Review of a minibinder against Motilimonas RcsF

The target is the Rcs stress response system protein RcsF from Motilimonas: MRKTTLLSTCILVSFVSGCSNYRFHSNVDKENFEQYFKPSQVKVYEKAELAELNYIPLTTVEGSVCKQLEHEAKPTFADARTQARLAAADAGANGIIFSSCIETQDEVCIEATLCYGQAIKVAQ

The starting design is a minibinder of 73 residues: EELRRRLKEIILKIAREIMEITQEIMTELSKIIQEMAEQGASPEIVREAKETIFEIMDTTIEIVRKIQEILKR

The two are predicted to dock like this:
């Protein structure tokens, strides 16, 4: 585990300059049609369900929703989870295991909701 | 007051960076697990590694959430 400590330190410094995952996710959603169909291609699994299944972990994904103005709707976990499913579909997954979601804020988003998950490919 | 606001902003940025770095590390570990499976590692070892990845991410998020709760009070 000490090797990862050194790598983490270098990566931490690189990201201090305000890198935002929000730009990645915004570039994907040009068509409302895809937004509704793509997330449904990814089934949400619970950890207990996967004990009986063979699956391959592909990548960790983040779904994010940002509120920039006070009159805008409050970001919800459901919206952020939908964005995470979309990201999992883009990674070629047919399933996702959600981790926790978190509410946060930054210089752009007065309220933001982030949900993380593991994009997986479940074998038949 | 101003110092406290700056400190809160710095801690939130560090927490965000920790989540991003953890996500990158978990993605690399997922690739290593796939390589282990392809090279014939036992199914039990592969399964334990997969479960560990999930636990690490979930634990990291819980720690960040607790830090945010303290900062709000």
């Amino acid at each position: 585990m000490r090797k990862t400590t050194l790598l983490s330190t270098c990566i931490l410094v690189s990201f201090v300059s305000g890198c935002s995952n929000y730009r990645f996710h915004s570039n994907v959603d040009k068509e409302n049609f895809e937004q509704y169909f793509k997330p449904s291609q990814v089934k949400v699994y619970e950890k207990a369900e996967l004990a009986e299944l063979n699956y391959i972990p592909l990548t960790t994904v983040e779904g994010s929703v940002c509120k920039q103005l006070e009159h805008e709707a409050k970001p919800t976990f459901a919206d952020a989870r939908t964005q995470a499913r979309l990201a999992a579909a883009d990674a070629g997954a047919n399933g996702i295991i959600f981790s926790s979601c978190i509410e946060t804020q930054d210089e752009v988003c007065i309220e933001a909701t982030l949900c993380y998950g593991q994009a997986i490919k479940v074998a038949q | 007051e101003e110092l406290r606001r700056r400190l809160k902003e710095i801690i939130l940025k560090i927490a965000r960076e920790i989540m991003e770095i953890t996500q990158e590390i978990m993605t690399e570990l997922s690739k290593i697990i796939q390589e282990m499976a392809e090279q014939g590692a036992s199914p039990e070892i592969v399964r334990e590694a997969k479960e560990t990845i999930f636990e690490i991410m979930d634990t990291t998020i819980e720690i960040v959430r607790k830090i945010q709760e303290i900062l709000k009070r």

All structures and effects on binding described here are computed estimates, and none has been tested by experiment.

The p.Met57Lys/p.Asp58Ala variant is predicted to be a far weaker binder than the starting design, which serves as the template. On the binder's second helix, Met57 rests against target Tyr116, while Asp58 hydrogen-bonds to the side chain and backbone of target Ser100. The variant cannot be placed reliably on the target. A charge in a nonpolar contact and the removal of a hydrogen-bonding group could each do harm, and their effects cannot be separated here.

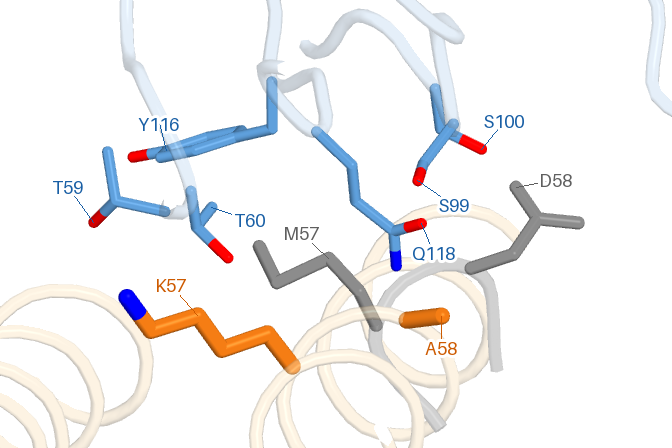
The site of p.Met57Lys/p.Asp58Ala, with old side chains in gray, new ones in orange, and target residues including Ser100 and Tyr116 in blue. Throughout, dashed lines are the polar contacts of just the one model drawn; the text counts only contacts that most of the models share.

If the binder undergoes p.Met26Asn, its complex with the target is expected to form far more readily. Met26, on the first helix, only grazes target Thr60, and asparagine is similarly peripheral beside target Thr60 and Gln118. Elsewhere, binder Ser30, Ile53 and Ile61 gain packing against target Leu58, Gln118 and Ile102, respectively, although binder Asp58 and Gln68 give up some contacts. The shorter side chain may let the helices settle better onto the target's strands. This design becomes the template.

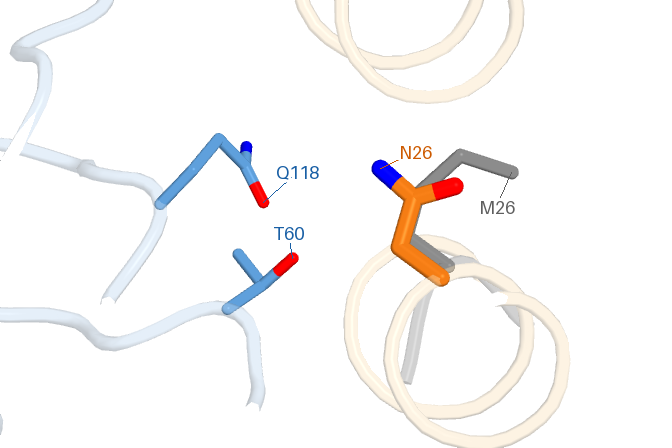
Binder mutation p.Met26Asn beside target Thr60 and Gln118.

The mutation p.Gln68Leu is expected to raise affinity for the target. Near the end of the second helix, it replaces a hydrogen bond to the backbone of target Glu103 with light contact along target Ile102, Glu103 and Thr104. Binder Lys8 and Leu12 now reach target Gln105, while binder Lys13 loses a salt bridge to target Glu107. The benefit may lie in this adjustment, since the leucine itself touches so little. The mutation is carried forward.

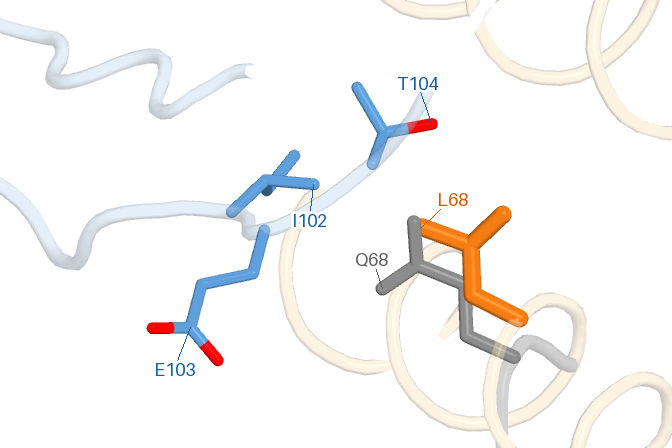
Binder mutation p.Gln68Leu beside target Ile102, Glu103 and Thr104.

Predicted binding after p.Phe54Leu is about the same. On the second helix, Phe54 lies against target Lys47, Leu50, Ile97 and Gln118. Leucine retains the Ile97 and Gln118 contacts, and binder Asp58 gains a hydrogen bond to target Ser99. A smaller hydrophobic side chain appears sufficient for this patch, but the template keeps Phe54.

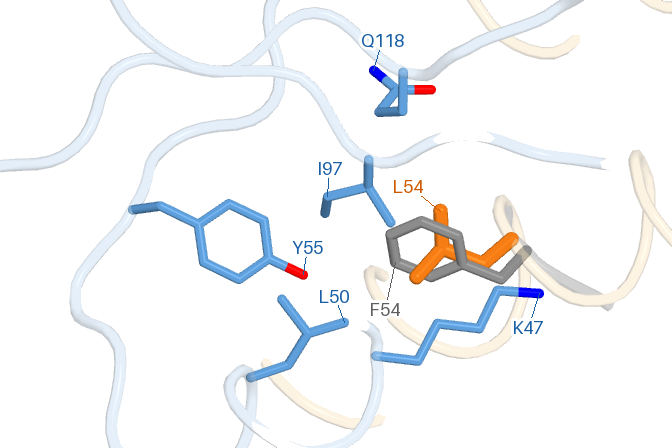
Binder mutation p.Phe54Leu among target Lys47, Leu50, Ile97 and Gln118.

The p.Arg16Phe variant is modelled as a much weaker binder than the template. Arg16, on the first helix, forms a salt bridge with target Glu62 and leans on target Leu114. Phenylalanine meets target Ile102, Thr104 and Leu114 but cannot pair with the acid. Binder Lys8 and Leu12 also lose target Gln105, and binder Met19 loses target Ile102. The new packing seems a poor substitute for a charge pair that may position this helix, and Arg16 stays.

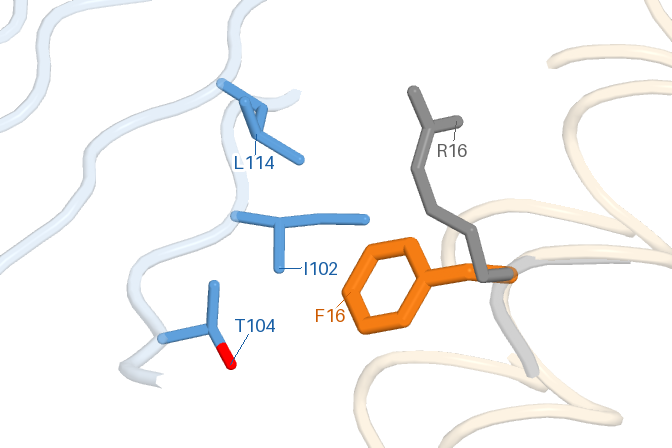
Binder mutation p.Arg16Phe near target Ile102, Thr104 and Leu114, with the old binder laid onto the new pose.

With p.Leu68Tyr, the complex is predicted to form far less readily. Tyrosine presses against target Ile102 and Thr104, which leucine only brushes. Binder Asp58 gains a hydrogen bond to target Ser99, while binder Lys8 loses its bond to target Gln105. The large ring may disturb the seating of this end of the binder even as it adds local contact. Leu68 is retained.

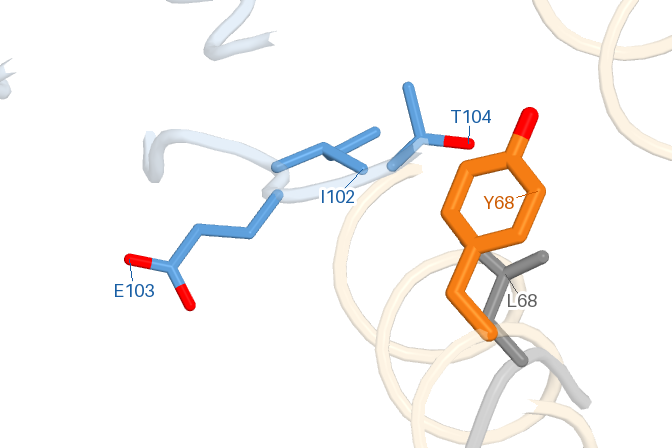
Binder mutation p.Leu68Tyr near target Ile102, Glu103 and Thr104, with the old binder superposed on the new pose.

Introducing p.Ile53Tyr is expected to lower affinity. Like the isoleucine it replaces on the second helix, tyrosine sits against target Pro57 and Gln118, and it adds a hydrogen bond to Gln118. Binder Ser30 meanwhile switches its own hydrogen bond from that glutamine to the backbone of target Leu58. The rearrangement suggests that the ring fits only at some cost to its neighbors. The template keeps Ile53.

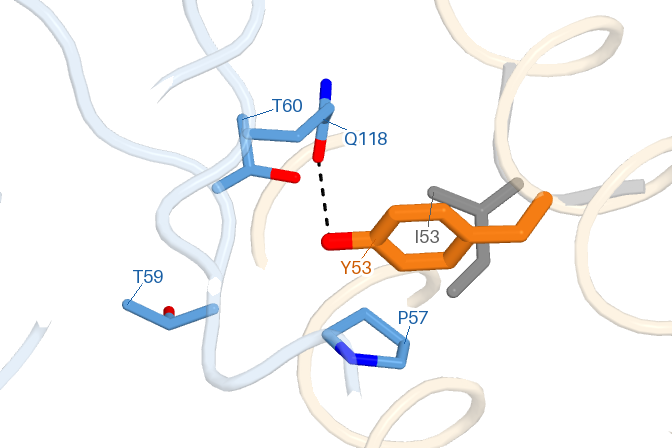
Binder mutation p.Ile53Tyr beside target Pro57, Thr59, Thr60 and Gln118.

Computed binding after p.Phe54Val is essentially unchanged. Valine still reaches target Lys47 and Ile97, but no longer Leu50 or Gln118, and binder Asp58 again bonds to target Ser99. Phenylalanine, leucine and valine all touch target Ile97, so this may be the nonpolar contact that matters at this position. The mutation is not adopted.

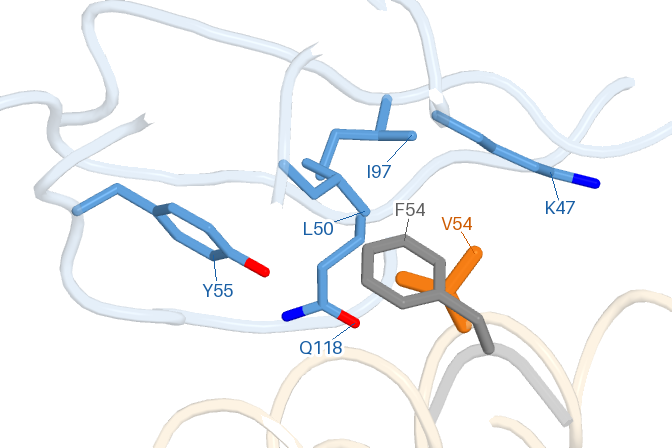
Binder mutation p.Phe54Val among target Lys47, Leu50, Ile97 and Gln118.

The p.Gln23Val/p.Gln34Arg variant is predicted to be a stronger binder than the template. Both positions are on the first helix. Valine preserves the packing of Gln23 against target Thr60 and Tyr116 with a compact, nonpolar side chain. Arginine gives up the contact of Gln34 with target Ile56, keeps its hydrogen bond to the backbone of target Pro57, and also bonds to the backbone of target Leu58. Either burying less polar surface or engaging more backbone could account for the gain. Both mutations enter the template.

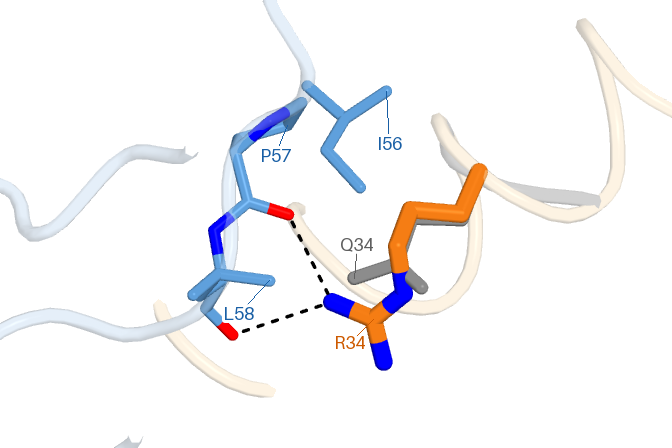
Binder mutation p.Gln34Arg near target Ile56, Pro57 and Leu58, with the old binder laid onto the new pose.

If the binder undergoes p.Glu24Ser/p.Glu28Asp, the complex is expected to form about as readily. Neither first-helix position has a lasting contact with the target before or after the change. Binder Asp58 loses the salt bridge it makes to target Lys47 in the template, which suggests that this pairing is dispensable. The template is unchanged.

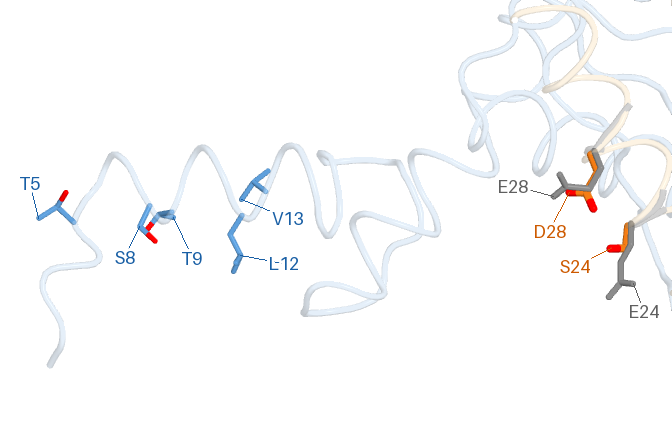
Binder mutations p.Glu24Ser/p.Glu28Asp with target Thr5, Ser8, Thr9, Leu12 and Val13.

The pair p.Arg16Asn/p.Asp58His is expected to lower affinity sharply. Asn16 loses the arginine's hold on target Glu62 and Leu114, and His58 trades the salt bridge with target Lys47 for a hydrogen bond to target Ser99. Along the binder's first helix, Leu12, Met19 and Thr27 lose contacts while Asn26 gains some. The earlier result at position 16 makes loss of the arginine a likely cause, though histidine may contribute. Neither mutation is kept.

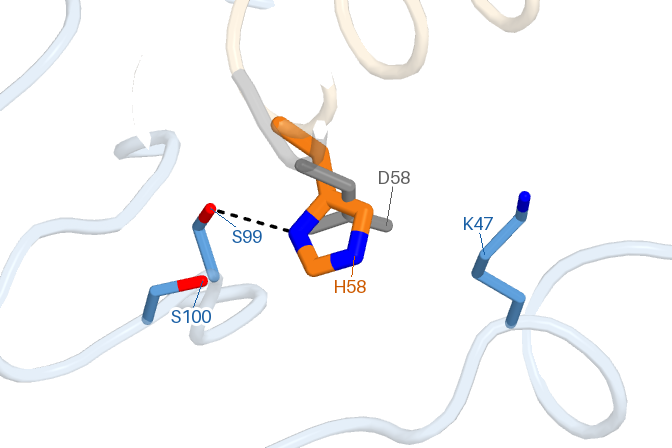
Binder mutation p.Asp58His beside target Lys47, Ser99 and Ser100.

Modelled binding after p.Arg65Met is about the same. Arg65, on the second helix, donates a hydrogen bond to the backbone of target Cys101, whereas methionine merely skims target Cys101 and Ile102. Neither that bond nor the positive charge appears essential. Arg65 remains in the template.

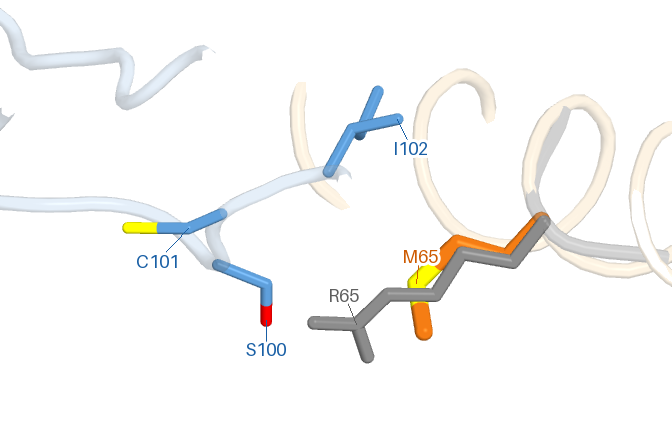
Binder mutation p.Arg65Met beside target Ser100, Cys101 and Ile102.

The p.Glu24Asp/p.Glu28Gln variant is predicted to bind much as the template does. Shortening one acid and neutralizing the other leaves both side chains without a stable partner on the target, and the other contacts hold. With no interaction at stake, a neutral result is reasonable. Both glutamates stay.

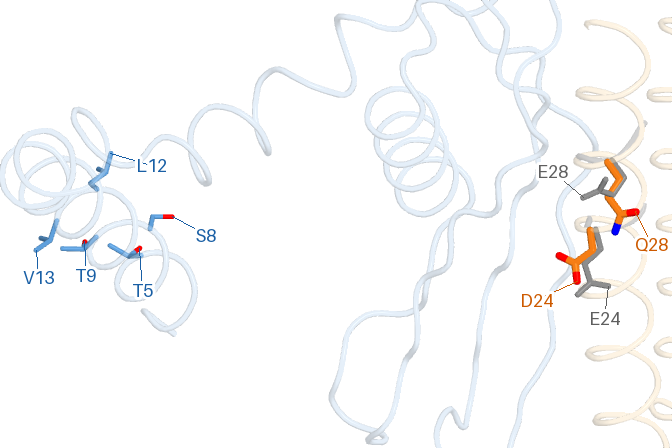
Binder mutations p.Glu24Asp/p.Glu28Gln with target Thr5, Ser8, Thr9, Leu12 and Val13.

With p.Ile61Asn/p.Leu68Phe, the complex is expected to form much less readily. On the second helix, Ile61 nestles against target Ser100, Ile102 and Tyr116. Asparagine replaces that packing with hydrogen bonds to target Ser99 and Ser100, while Phe68 rests on target Ile102. The binder shifts, and its Thr27, Phe54 and Met57 lose packing against target Thr59, Gln118 and Tyr116, respectively. Loss of a hydrophobic anchor is a plausible cause, but so is a large ring at position 68, given the tyrosine result. The design is set aside.

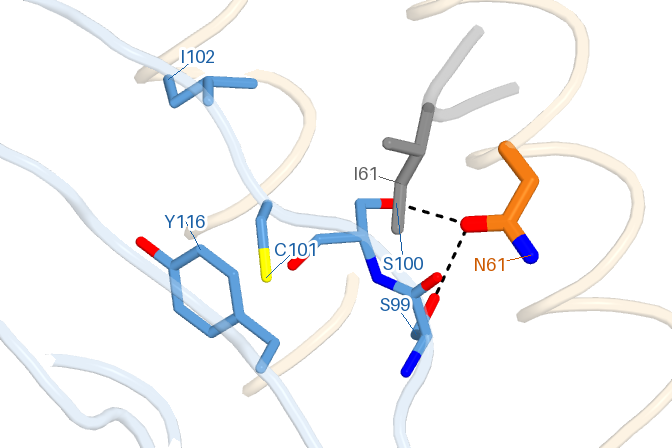
Binder mutation p.Ile61Asn among target Ser99, Ser100, Ile102 and Tyr116.

The mutation p.Ile53His is expected to reduce affinity. Histidine lies against target Gln118 as isoleucine does, while neighboring binder Phe54 exchanges target Leu50 for Tyr55, and binder Arg34 and Met57 gain some packing. These contacts do not clearly explain the loss. Together with the tyrosine result, it suggests that an aliphatic side chain suits this position better than a polar ring. Ile53 stays.

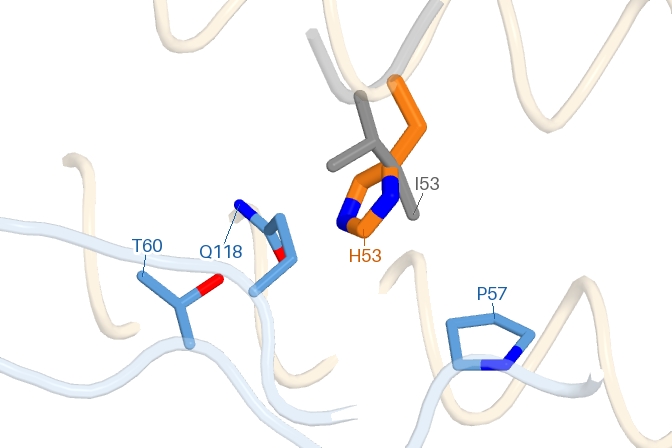
Binder mutation p.Ile53His beside target Pro57, Thr60 and Gln118.

Predicted binding after p.Leu68His is comparable to that of the template, which keeps leucine. In place of leucine's glancing contacts, histidine hydrogen-bonds to the backbone of target Glu103 and both bonds to and rests against target Thr104. The position therefore need not be hydrophobic. Size may matter more, since histidine's small ring is tolerated and tyrosine's larger one is not.

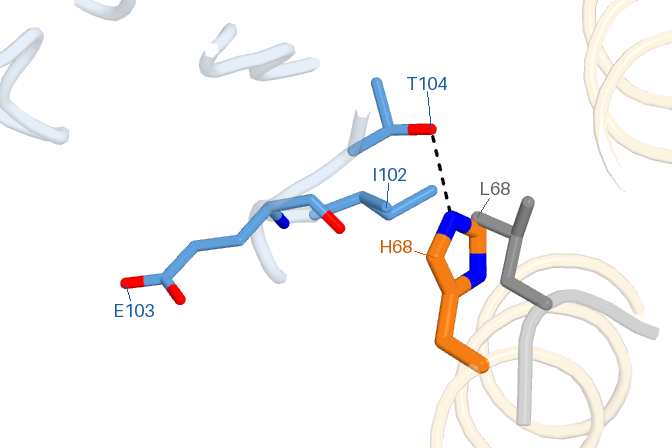
Binder mutation p.Leu68His beside target Ile102, Glu103 and Thr104.

The p.Glu28Leu variant shows no clear difference from the template in computed binding. Leucine, like glutamate, finds no persistent contact with the target from this point on the first helix, so the added hydrophobic surface presumably has nothing to bury itself against. It is not carried forward.

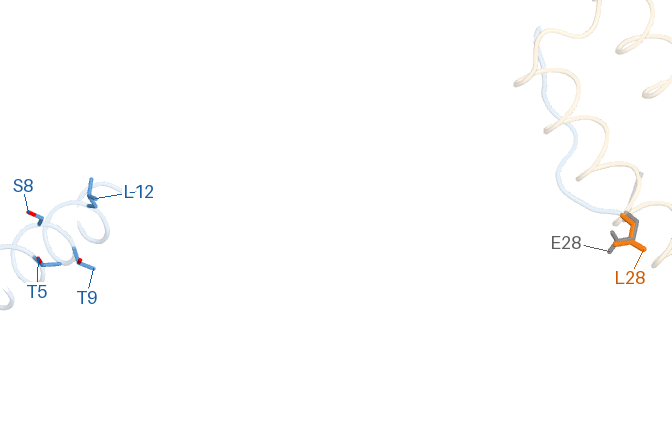
Binder mutation p.Glu28Leu with target Thr5, Ser8, Thr9 and Leu12.

If the binder undergoes p.Lys8Glu/p.Arg65Tyr, the complex is predicted to form about as readily. Early in the first helix, Glu8 loses the lysine's hydrogen bond to target Gln105. Tyr65 preserves the bond to the backbone of target Cys101 and adds packing on target Cys101 and Ile102, while binder Ile61 loses contact with target Tyr116. These changes may each be minor, or they may cancel. The template stays as it is.

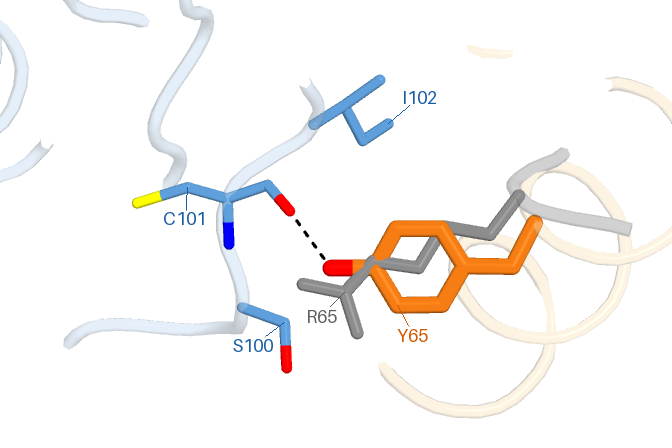
Binder mutation p.Arg65Tyr beside target Ser100, Cys101 and Ile102.

The pair p.Glu24Phe/p.Glu28Lys is expected to leave affinity intact. Neither the aromatic ring nor the reversed charge engages the target steadily, just as the glutamates do not, although binder Arg34 gains packing against target Pro57. These positions seem largely indifferent to side-chain chemistry, and the mutations are not adopted.

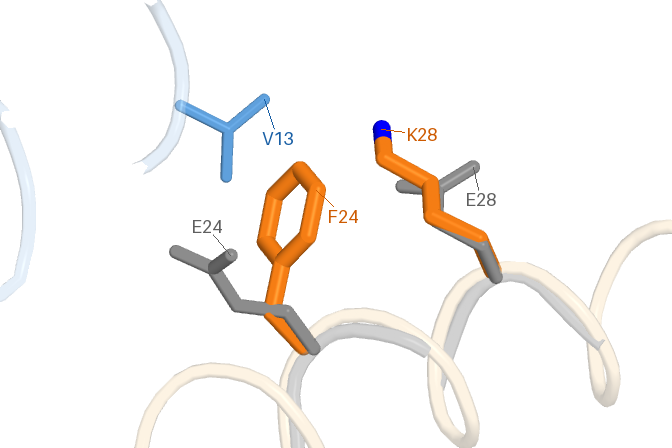
Binder mutations p.Glu24Phe/p.Glu28Lys with target Val13, the old binder superposed on the new pose.

The best design overall carries p.Gln23Val/p.Met26Asn/p.Gln34Arg/p.Gln68Leu. Its interface is modelled with confidence, and it is predicted to bind far better than the starting design. Its sequence is: EELRRRLKEIILKIAREIMEITVEINTELSKIIREMAEQGASPEIVREAKETIFEIMDTTIEIVRKILEILKR

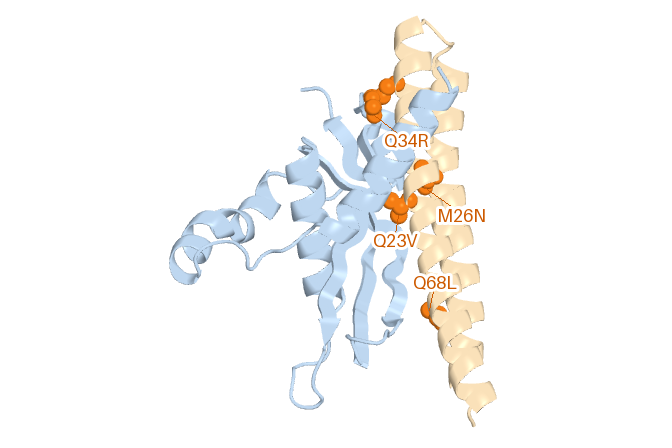
The whole final complex, with the target in pale blue, the binder in pale orange, and side chains that differ from the start as orange spheres.

The predictions favor a binder that lays two helices across the target's strands, with nonpolar side chains covering target Tyr116 and Ile102. Binder Met19, Val23, Met57, Ile61 and Val64 supply that cover. Designs that put a charged or polar residue at position 57 or 61 fare far worse, though each includes a second mutation. Nearby, binder position 53 favors isoleucine over tyrosine or histidine against target Gln118, while position 54 accepts phenylalanine, leucine or valine over target Ile97.

Among the polar contacts, the predictions most clearly favor keeping binder Arg16 opposite target Glu62. Binder Thr27, Ser30 and Lys50 also hydrogen-bond to the target's strands, but no mutation tests them. Asparagine in place of methionine at binder position 26 gives the largest predicted gain, apparently through contacts elsewhere. Val23 and Arg34 are favored as a pair, with the arginine reaching the backbone of target Pro57 and Leu58.

At binder position 68, the predictions favor leucine or histidine and argue against tyrosine, and possibly phenylalanine. Positions 24, 28 and 65 tolerate every substitution tried but offer no predicted gain. The changes to avoid are removing Arg16, making the nonpolar center polar, and placing large rings at positions 53 or 68, even where they add contact with the target.